# Designing a minibinder against a Sphingomonas DUF3168 domain-containing protein

The target is a DUF3168 domain-containing protein from Sphingomonas.

Target sequence: MSAGAVLYAATLAHLRRRTRVFAAPPLRAAMPRVTLDDPMLGAADASGVSGRVGTIAVTYTDVGEQPERLRALIVAVETAMETMPADLGAEGWRLAGLRLARSRLVRGKAEHWIGTSTFAVRMFRIN

Starting binder sequence: SFSDLYEKLSPEEVRKVLRERLKKYGIDFEDVLKKVYAKAADPAFAERELRQLAKFIELLDGMPPKEFKEQLEHQLKRIEKKAKARRQ

The two are predicted to dock like this:
């Protein structure tokens, strides 16, 4: 598995213990909707160490006059991410750090609401 | 990329990165330097390993101090193993 796939699977499993999270935008999922996006990782290798740095993001969508349900989901997801385990569960990958880099909630067209939580990630594996 | 930046640093810049990061964790850079040179097969090997160590430490920035120290010790042992293999 790629480092990104390991991070994605561990994050998805961690978040699913608390809320319904989709691996990709579903064609017909009910609102509100929480989607875990694929990580965007770059190489940060050192001698004897595979390293990756980048981001993983969660996207939230809902409809309504007010984004009350999304605000609750954003808090729940961002709180859950604070307890991500360092052991990512596959192939010796570990988190070196994970932090919230950006949190944004905007009104889209009509009564659509879109939120995004972006987390900065550093991870490594001893070879 | 992250890796490419460290390949372009001068030896002095590598030492600056190491000193600053190790100080954050209460670790004396001179002790680390002595360990790397004591184990090295030659000075060129030691300088390459210092550069790789700087890359590694930057990756771990923000890690809890206990875990950071454990990972640093593992990396120093890896340097020793690599130096032994090079001499044989």

Every structure and outcome here is a computer prediction, and none has been measured.

## 1. Q52T

Q: Following Q52T, in helix 4 of the binder, how does predicted binding compare with that of the starting design?

A: It is predicted to be worse. Threonine is shorter than glutamine and less suited to a helix, either of which could matter. Neither design settles into a reliable position on the target, however, so contacts cannot explain the loss. The starting design remains the baseline, our best so far.

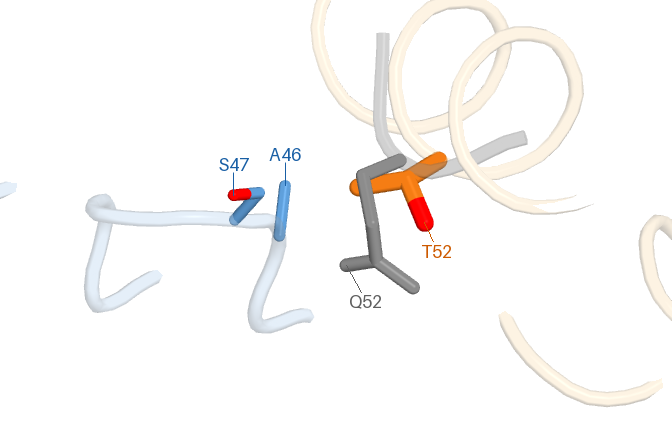
Q52T near target A46 and S47, with the old side chain in gray, the new one in orange and target residues in blue. In every panel, a dashed line is a polar contact in that particular model; only those that persist from model to model count as bonds in the text.

## 2. Q52N

Q: Is Q52N, at the same binder position, likely to be harmful to binding?

A: Yes, likely harmful. Asparagine keeps glutamine's amide but holds it closer to the backbone. The binder's placement is still uncertain, so we can only note that both shorter replacements fare worse. Q52 stays.

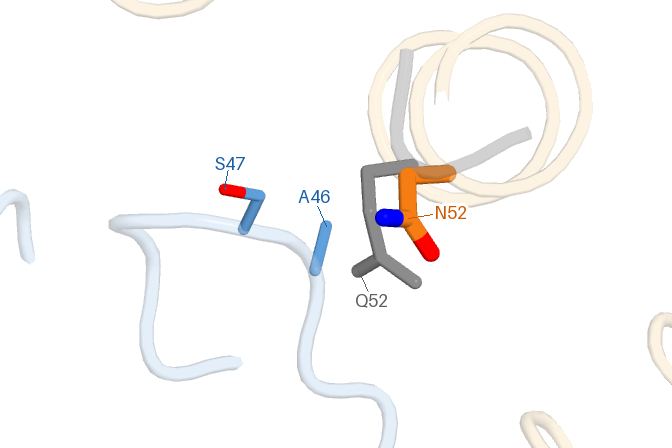
Q52N beside target A46 and S47.

## 3. L59F

Q: Does predicted binding get worse or better with L59F, in the binder's helix 4?

A: Worse, most likely. Phenylalanine keeps the position hydrophobic but adds a rigid ring that needs more room. With no dependable docking before or after, crowding is only a guess. The baseline keeps L59.

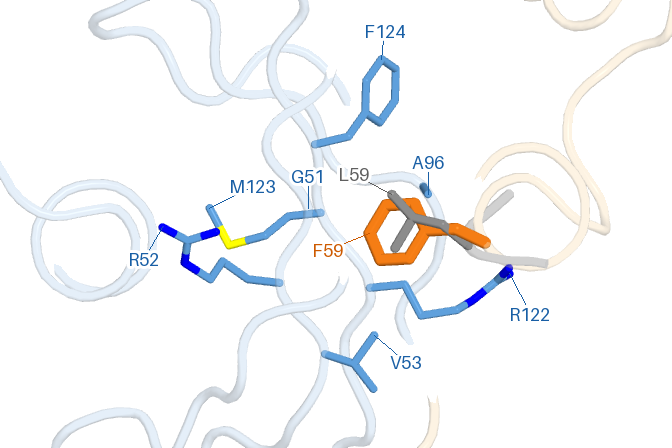
L59F with the target residues around it, including G51, V53, R122 and F124.

## 4. Y6F

Q: Does Y6F, in the binder's helix 1, reduce predicted affinity for the target?

A: No, it raises the predicted affinity. The mutation removes only tyrosine's hydroxyl, and the binder now takes up a recognizable position on the target. Yet F6 makes no lasting contact there. The benefit may be indirect, perhaps through better packing within the binder. Y6F becomes the baseline.

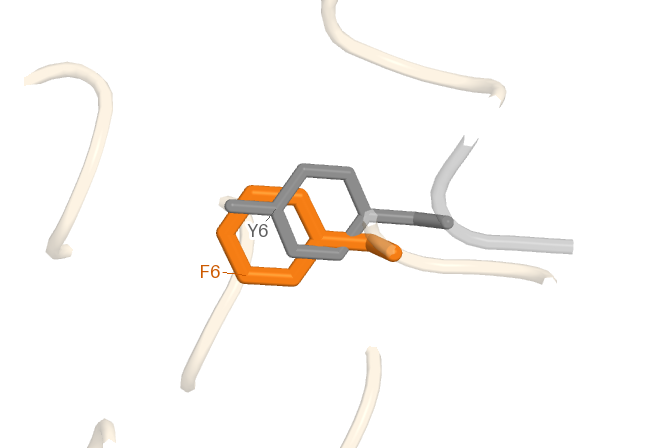
Y6F, with no target residue near enough to be drawn.

## 5. L5F

Q: Is the L5F candidate, altered in the binder's helix 1, predicted to bind more strongly?

A: No, it appears comparable. Neither leucine nor phenylalanine holds a consistent contact with the target, so the larger hydrophobic surface seems to have nothing to offer the interface. L5F is not carried forward.

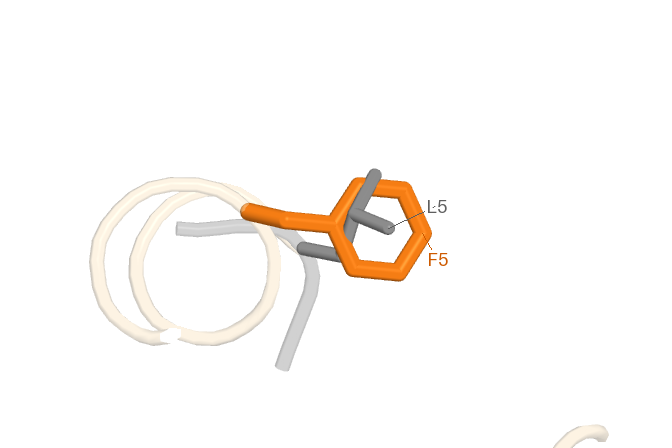
L5F, with no target residue close enough to show.

## 6. F56L

Q: Following F56L, in the binder's helix 4, how does predicted binding compare with the baseline?

A: It is predicted to be comparable. F56 rests against target V49 and I126, hydrophobic residues in the target's strands. The smaller leucine keeps V49 and loses I126, while binder L59 gains a contact with target G51. The gain may offset the loss, suggesting that this patch accepts more than one hydrophobic shape. F56 stays.

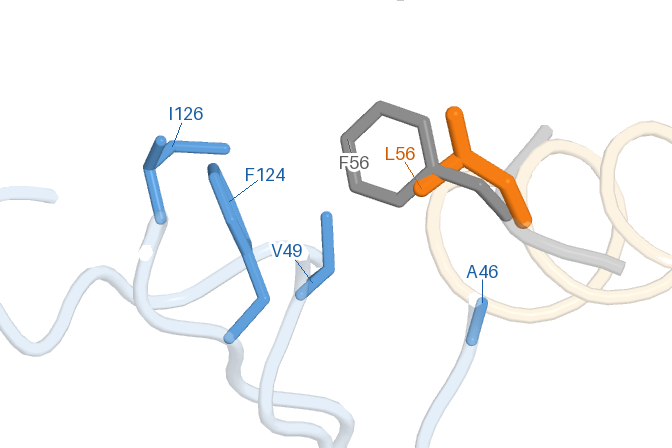
F56L among target A46, V49, F124 and I126.

## 7. L59E

Q: Is L59E, in the binder's helix 4, likely to be harmful to binding?

A: Yes, likely very harmful. In the baseline, L59 lightly brushes a largely nonpolar stretch of the target that includes A44, G51, V53, A96, M123 and F124, along with R52 and R122. With glutamate, the binder no longer docks reliably.

Those arginines might seem to invite an acid. But burying a carboxylate costs it its surrounding water, and a nearby positive charge helps only if the geometry suits. That cost plausibly dominates here, and we keep L59.

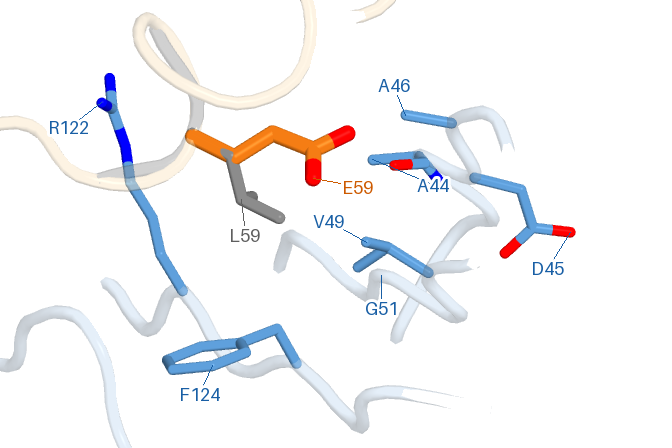
L59E laid onto the earlier design's pose, near target A44, V49, G51, R122 and F124.

## 8. E58D

Q: Does binding get worse or better in the prediction with E58D, in the binder's helix 4?

A: Most likely neither. E58 only grazes target R122, whereas D58 forms a hydrogen bond to it through the binder's backbone. The charge is unchanged, and the new bond brings no clear gain, so an added contact need not mean a better design. The baseline keeps E58.

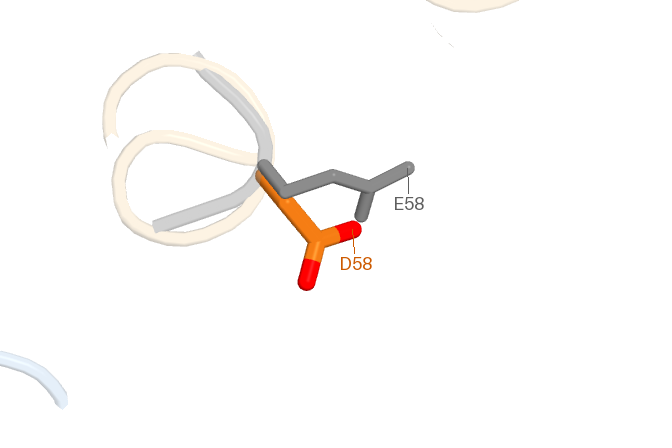
E58D, with no target residue within drawing range.

## 9. K55F

Q: Does K55F, in the binder's helix 4, reduce the expected affinity?

A: Yes, it reduces the expected affinity sharply. K55 donates a hydrogen bond to the backbone of target D45, in a loop. Phenylalanine has no side-chain donor, and the candidate loses its defined placement. The long, positively charged lysine probably helps anchor the binder at this loop, and it stays.

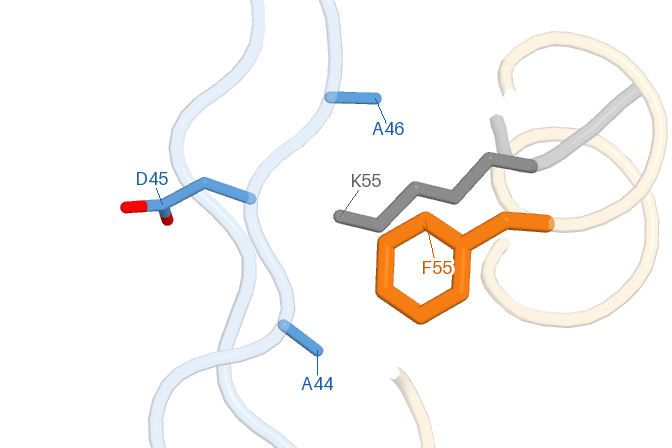
K55F next to target A44, D45 and A46.

## 10. L59W

Q: Is the L59W candidate, altered in the binder's helix 4, predicted to bind more strongly?

A: No, it appears to bind far more weakly. Leucine's light contacts around target G51, V53 and F124 could suggest a space waiting to be filled, but with tryptophan no convincing complex emerges. Taken with L59F and L59E, this suggests a site that needs a nonpolar side chain of modest size. L59 is retained.

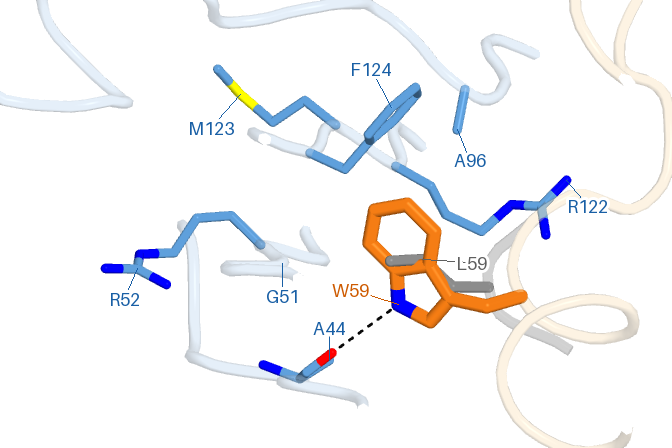
L59W surrounded by target residues including A44, G51, A96, R122 and F124.

## 11. E67Q

Q: Following E67Q, in the binder's helix 5, how does modelled binding compare with the baseline?

A: The modelled binding is about the same. Glutamate and glutamine each make only glancing contact with target R94. Removing the negative charge costs nothing evident, which suggests that this pairing contributes little in the current baseline. E67 stays.

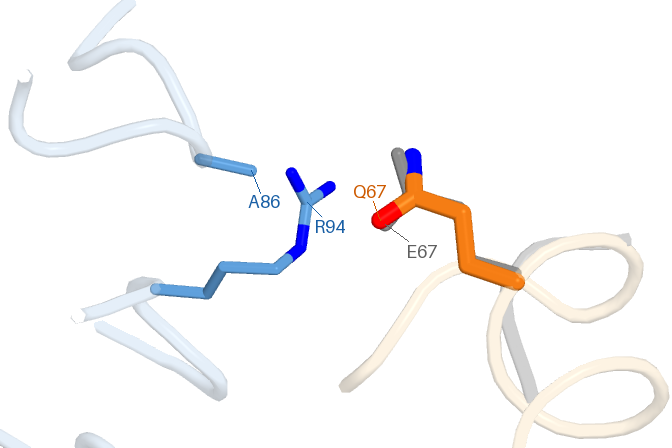
E67Q near target A86 and R94.

## 12. K55T

Q: Is K55T, in the binder's helix 4, likely to be harmful to binding?

A: Yes, likely harmful. The hydrogen bond from K55 to the backbone of target D45 gives way to an uncertain docking. Threonine can donate a hydrogen bond, but it is short and uncharged. Since phenylalanine also fares poorly, lysine's reach, its charge or both seem to matter. We keep K55.

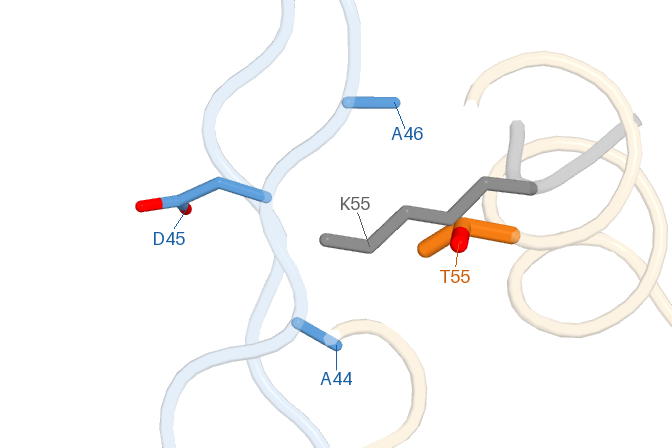
K55T beside target A44, D45 and A46.

## 13. D61N

Q: Does predicted binding get worse or better with D61N, in the binder loop after helix 4?

A: Better, most likely. D61 makes only faint contact with target R122, while N61 forms a hydrogen bond to it through the binder's backbone. Removing a negative charge beside an arginine might sound costly, but the aspartate has no salt bridge to lose. The neutral amide may let the loop settle closer to the target's strand. The baseline becomes Y6F/D61N.

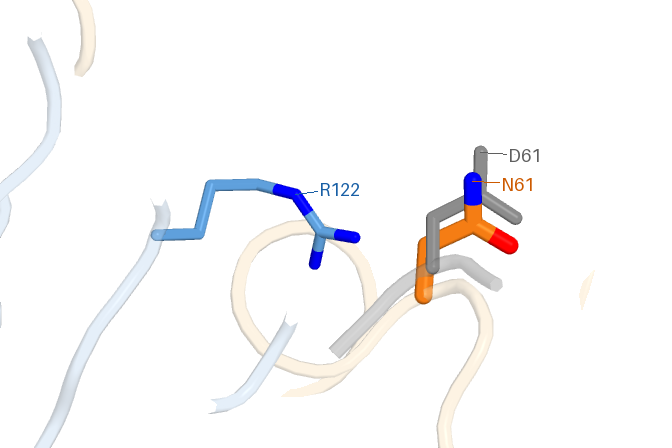
D61N beside target R122.

## 14. L60I

Q: Does L60I, at the end of the binder's helix 4, reduce predicted affinity?

A: No, it raises the predicted affinity greatly. Leucine and isoleucine both lie against target F124, so the partner is unchanged. The difference appears a helical turn away, where binder F56 gains contacts with target F124 and I126.

Isoleucine is the same size as leucine but branches nearer the backbone. That shape may seat the helix more snugly on the hydrophobic strand surface, helping a neighbor as well. The baseline becomes Y6F/L60I/D61N.

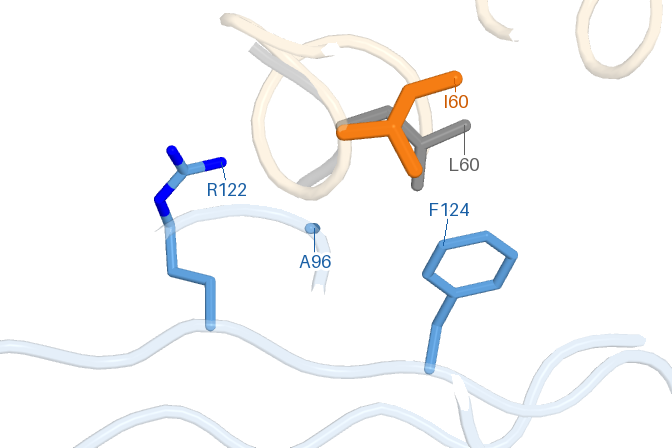
L60I with target A96, R122 and F124.

## 15. M63A

Q: Is the M63A candidate, altered in the binder loop between helices 4 and 5, predicted to bind more strongly?

A: No, it appears to bind much more weakly. M63 nestles against target A96 and F124, whereas alanine only skims A96. New hydrogen bonds appear from binder R78 to the backbone of target N127 and from binder K82 to target S47, but they do not make up the loss. Methionine's long, flexible side chain probably covers hydrophobic surface that a methyl group cannot reach. M63 stays.

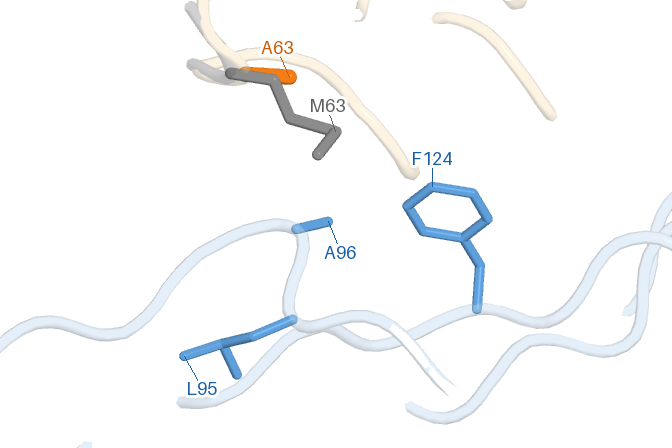
M63A near target L95, A96 and F124.

## 16. Q52N

Q: Following Q52N, now made in helix 4 of the Y6F/L60I/D61N binder, how does predicted binding compare with the baseline?

A: It is predicted to be far worse, and this time there are contacts to read. Q52 leans on target S47 and forms a hydrogen bond to its backbone. Asparagine still touches S47 but loses the bond. Farther along the helix, binder F56 loses target F124 and binder L59 loses target R122, while a new hydrogen bond from binder K82 to S47 fails to compensate.

Glutamine's length seems to let it reach the loop while the helix stays seated, which also fits the earlier losses with threonine and asparagine. Q52 is kept.

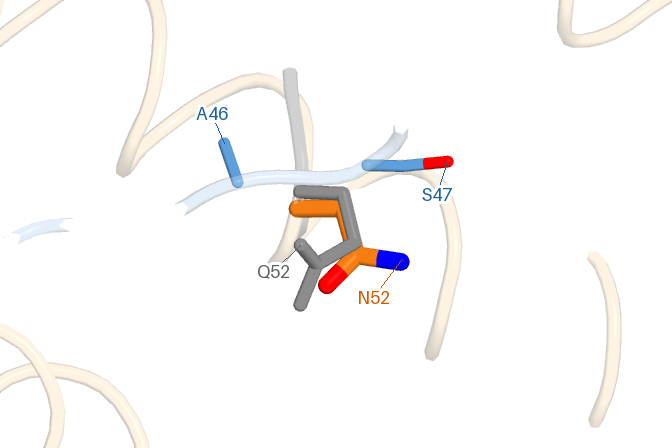
Q52N next to target A46 and S47.

## 17. L5F

Q: Is L5F, in helix 1 of the Y6F/L60I/D61N binder, likely to be harmful to binding?

A: No, likely neutral. As before, neither side chain engages the target in a sustained way. The changes elsewhere have not made this position sensitive to the swap, and the baseline keeps L5.

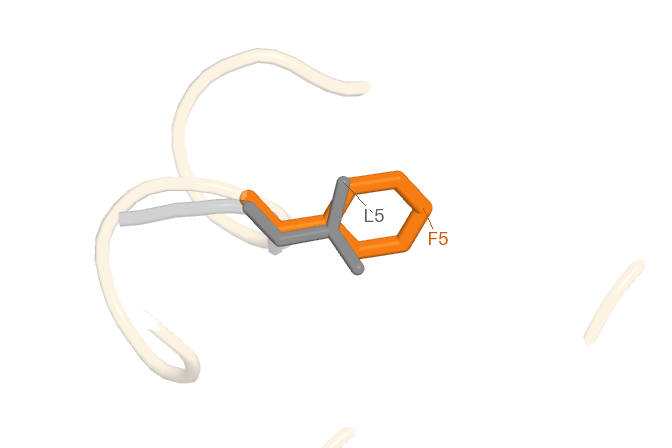
L5F, with no target residue near enough to appear.

## 18. K82Y

Q: Does modelled binding get worse or better with K82Y, in the binder's helix 5?

A: Most likely neither. K82 has only a marginal contact with target S47, and tyrosine makes no persistent contact at all. Trading a charge for an aromatic ring changes little, presumably because the position lies at the rim of the interface. K82Y is not carried forward.

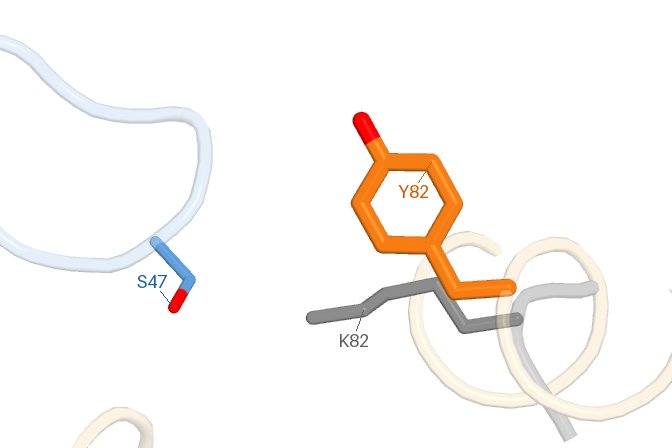
K82Y near target S47.

## What this target wants from a binder

The best design is Y6F/L60I/D61N. It is predicted to bind far better than the starting design, with a well-defined modelled interface.

Final binder sequence: SFSDLFEKLSPEEVRKVLRERLKKYGIDFEDVLKKVYAKAADPAFAERELRQLAKFIELINGMPPKEFKEQLEHQLKRIEKKAKARRQ

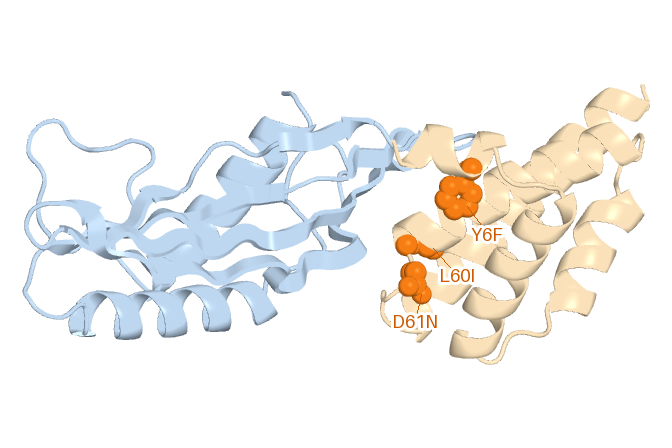
The whole final complex, with the target in pale blue, the binder in pale orange and the side chains that differ from the start as orange spheres.

The predictions favor closely fitted hydrophobic side chains over the target's strands, centered on target F124. Binder I60 lies against it, binder M63 spans it and target A96, and binder F56 covers it along with target V49 and I126. Isoleucine is preferred to leucine at position 60, and position 63 needs more reach than alanine offers. Position 56 tolerates leucine, though that is tested only before L60I.

At the target's loop, the predictions favor long polar side chains that can bond to the backbone: binder Q52 for target S47, and binder K55 for target D45. At target R122, binder L59 and N61 both form hydrogen bonds through their own backbones, and L59 also rests against it. The preferred side chains are leucine at 59 and neutral asparagine at 61. Away from the interface, phenylalanine is favored over tyrosine at binder position 6.

Other contacts have less evidence behind them. Binder F2 meets target A44 and V53, binder Q71 meets target F124 and I126, and binder R78 meets target S47 and G48, but none of these binder residues is mutated. Binder E67 forms a salt bridge with target R94 in the final design, although removing its charge is neutral in an earlier baseline.

The predictions argue against shortening binder Q52 or M63, giving up the lysine at 55, or placing an acid or an aromatic ring at 59. They also caution against counting on new hydrogen bonds at the rim to make up for lost packing on target F124.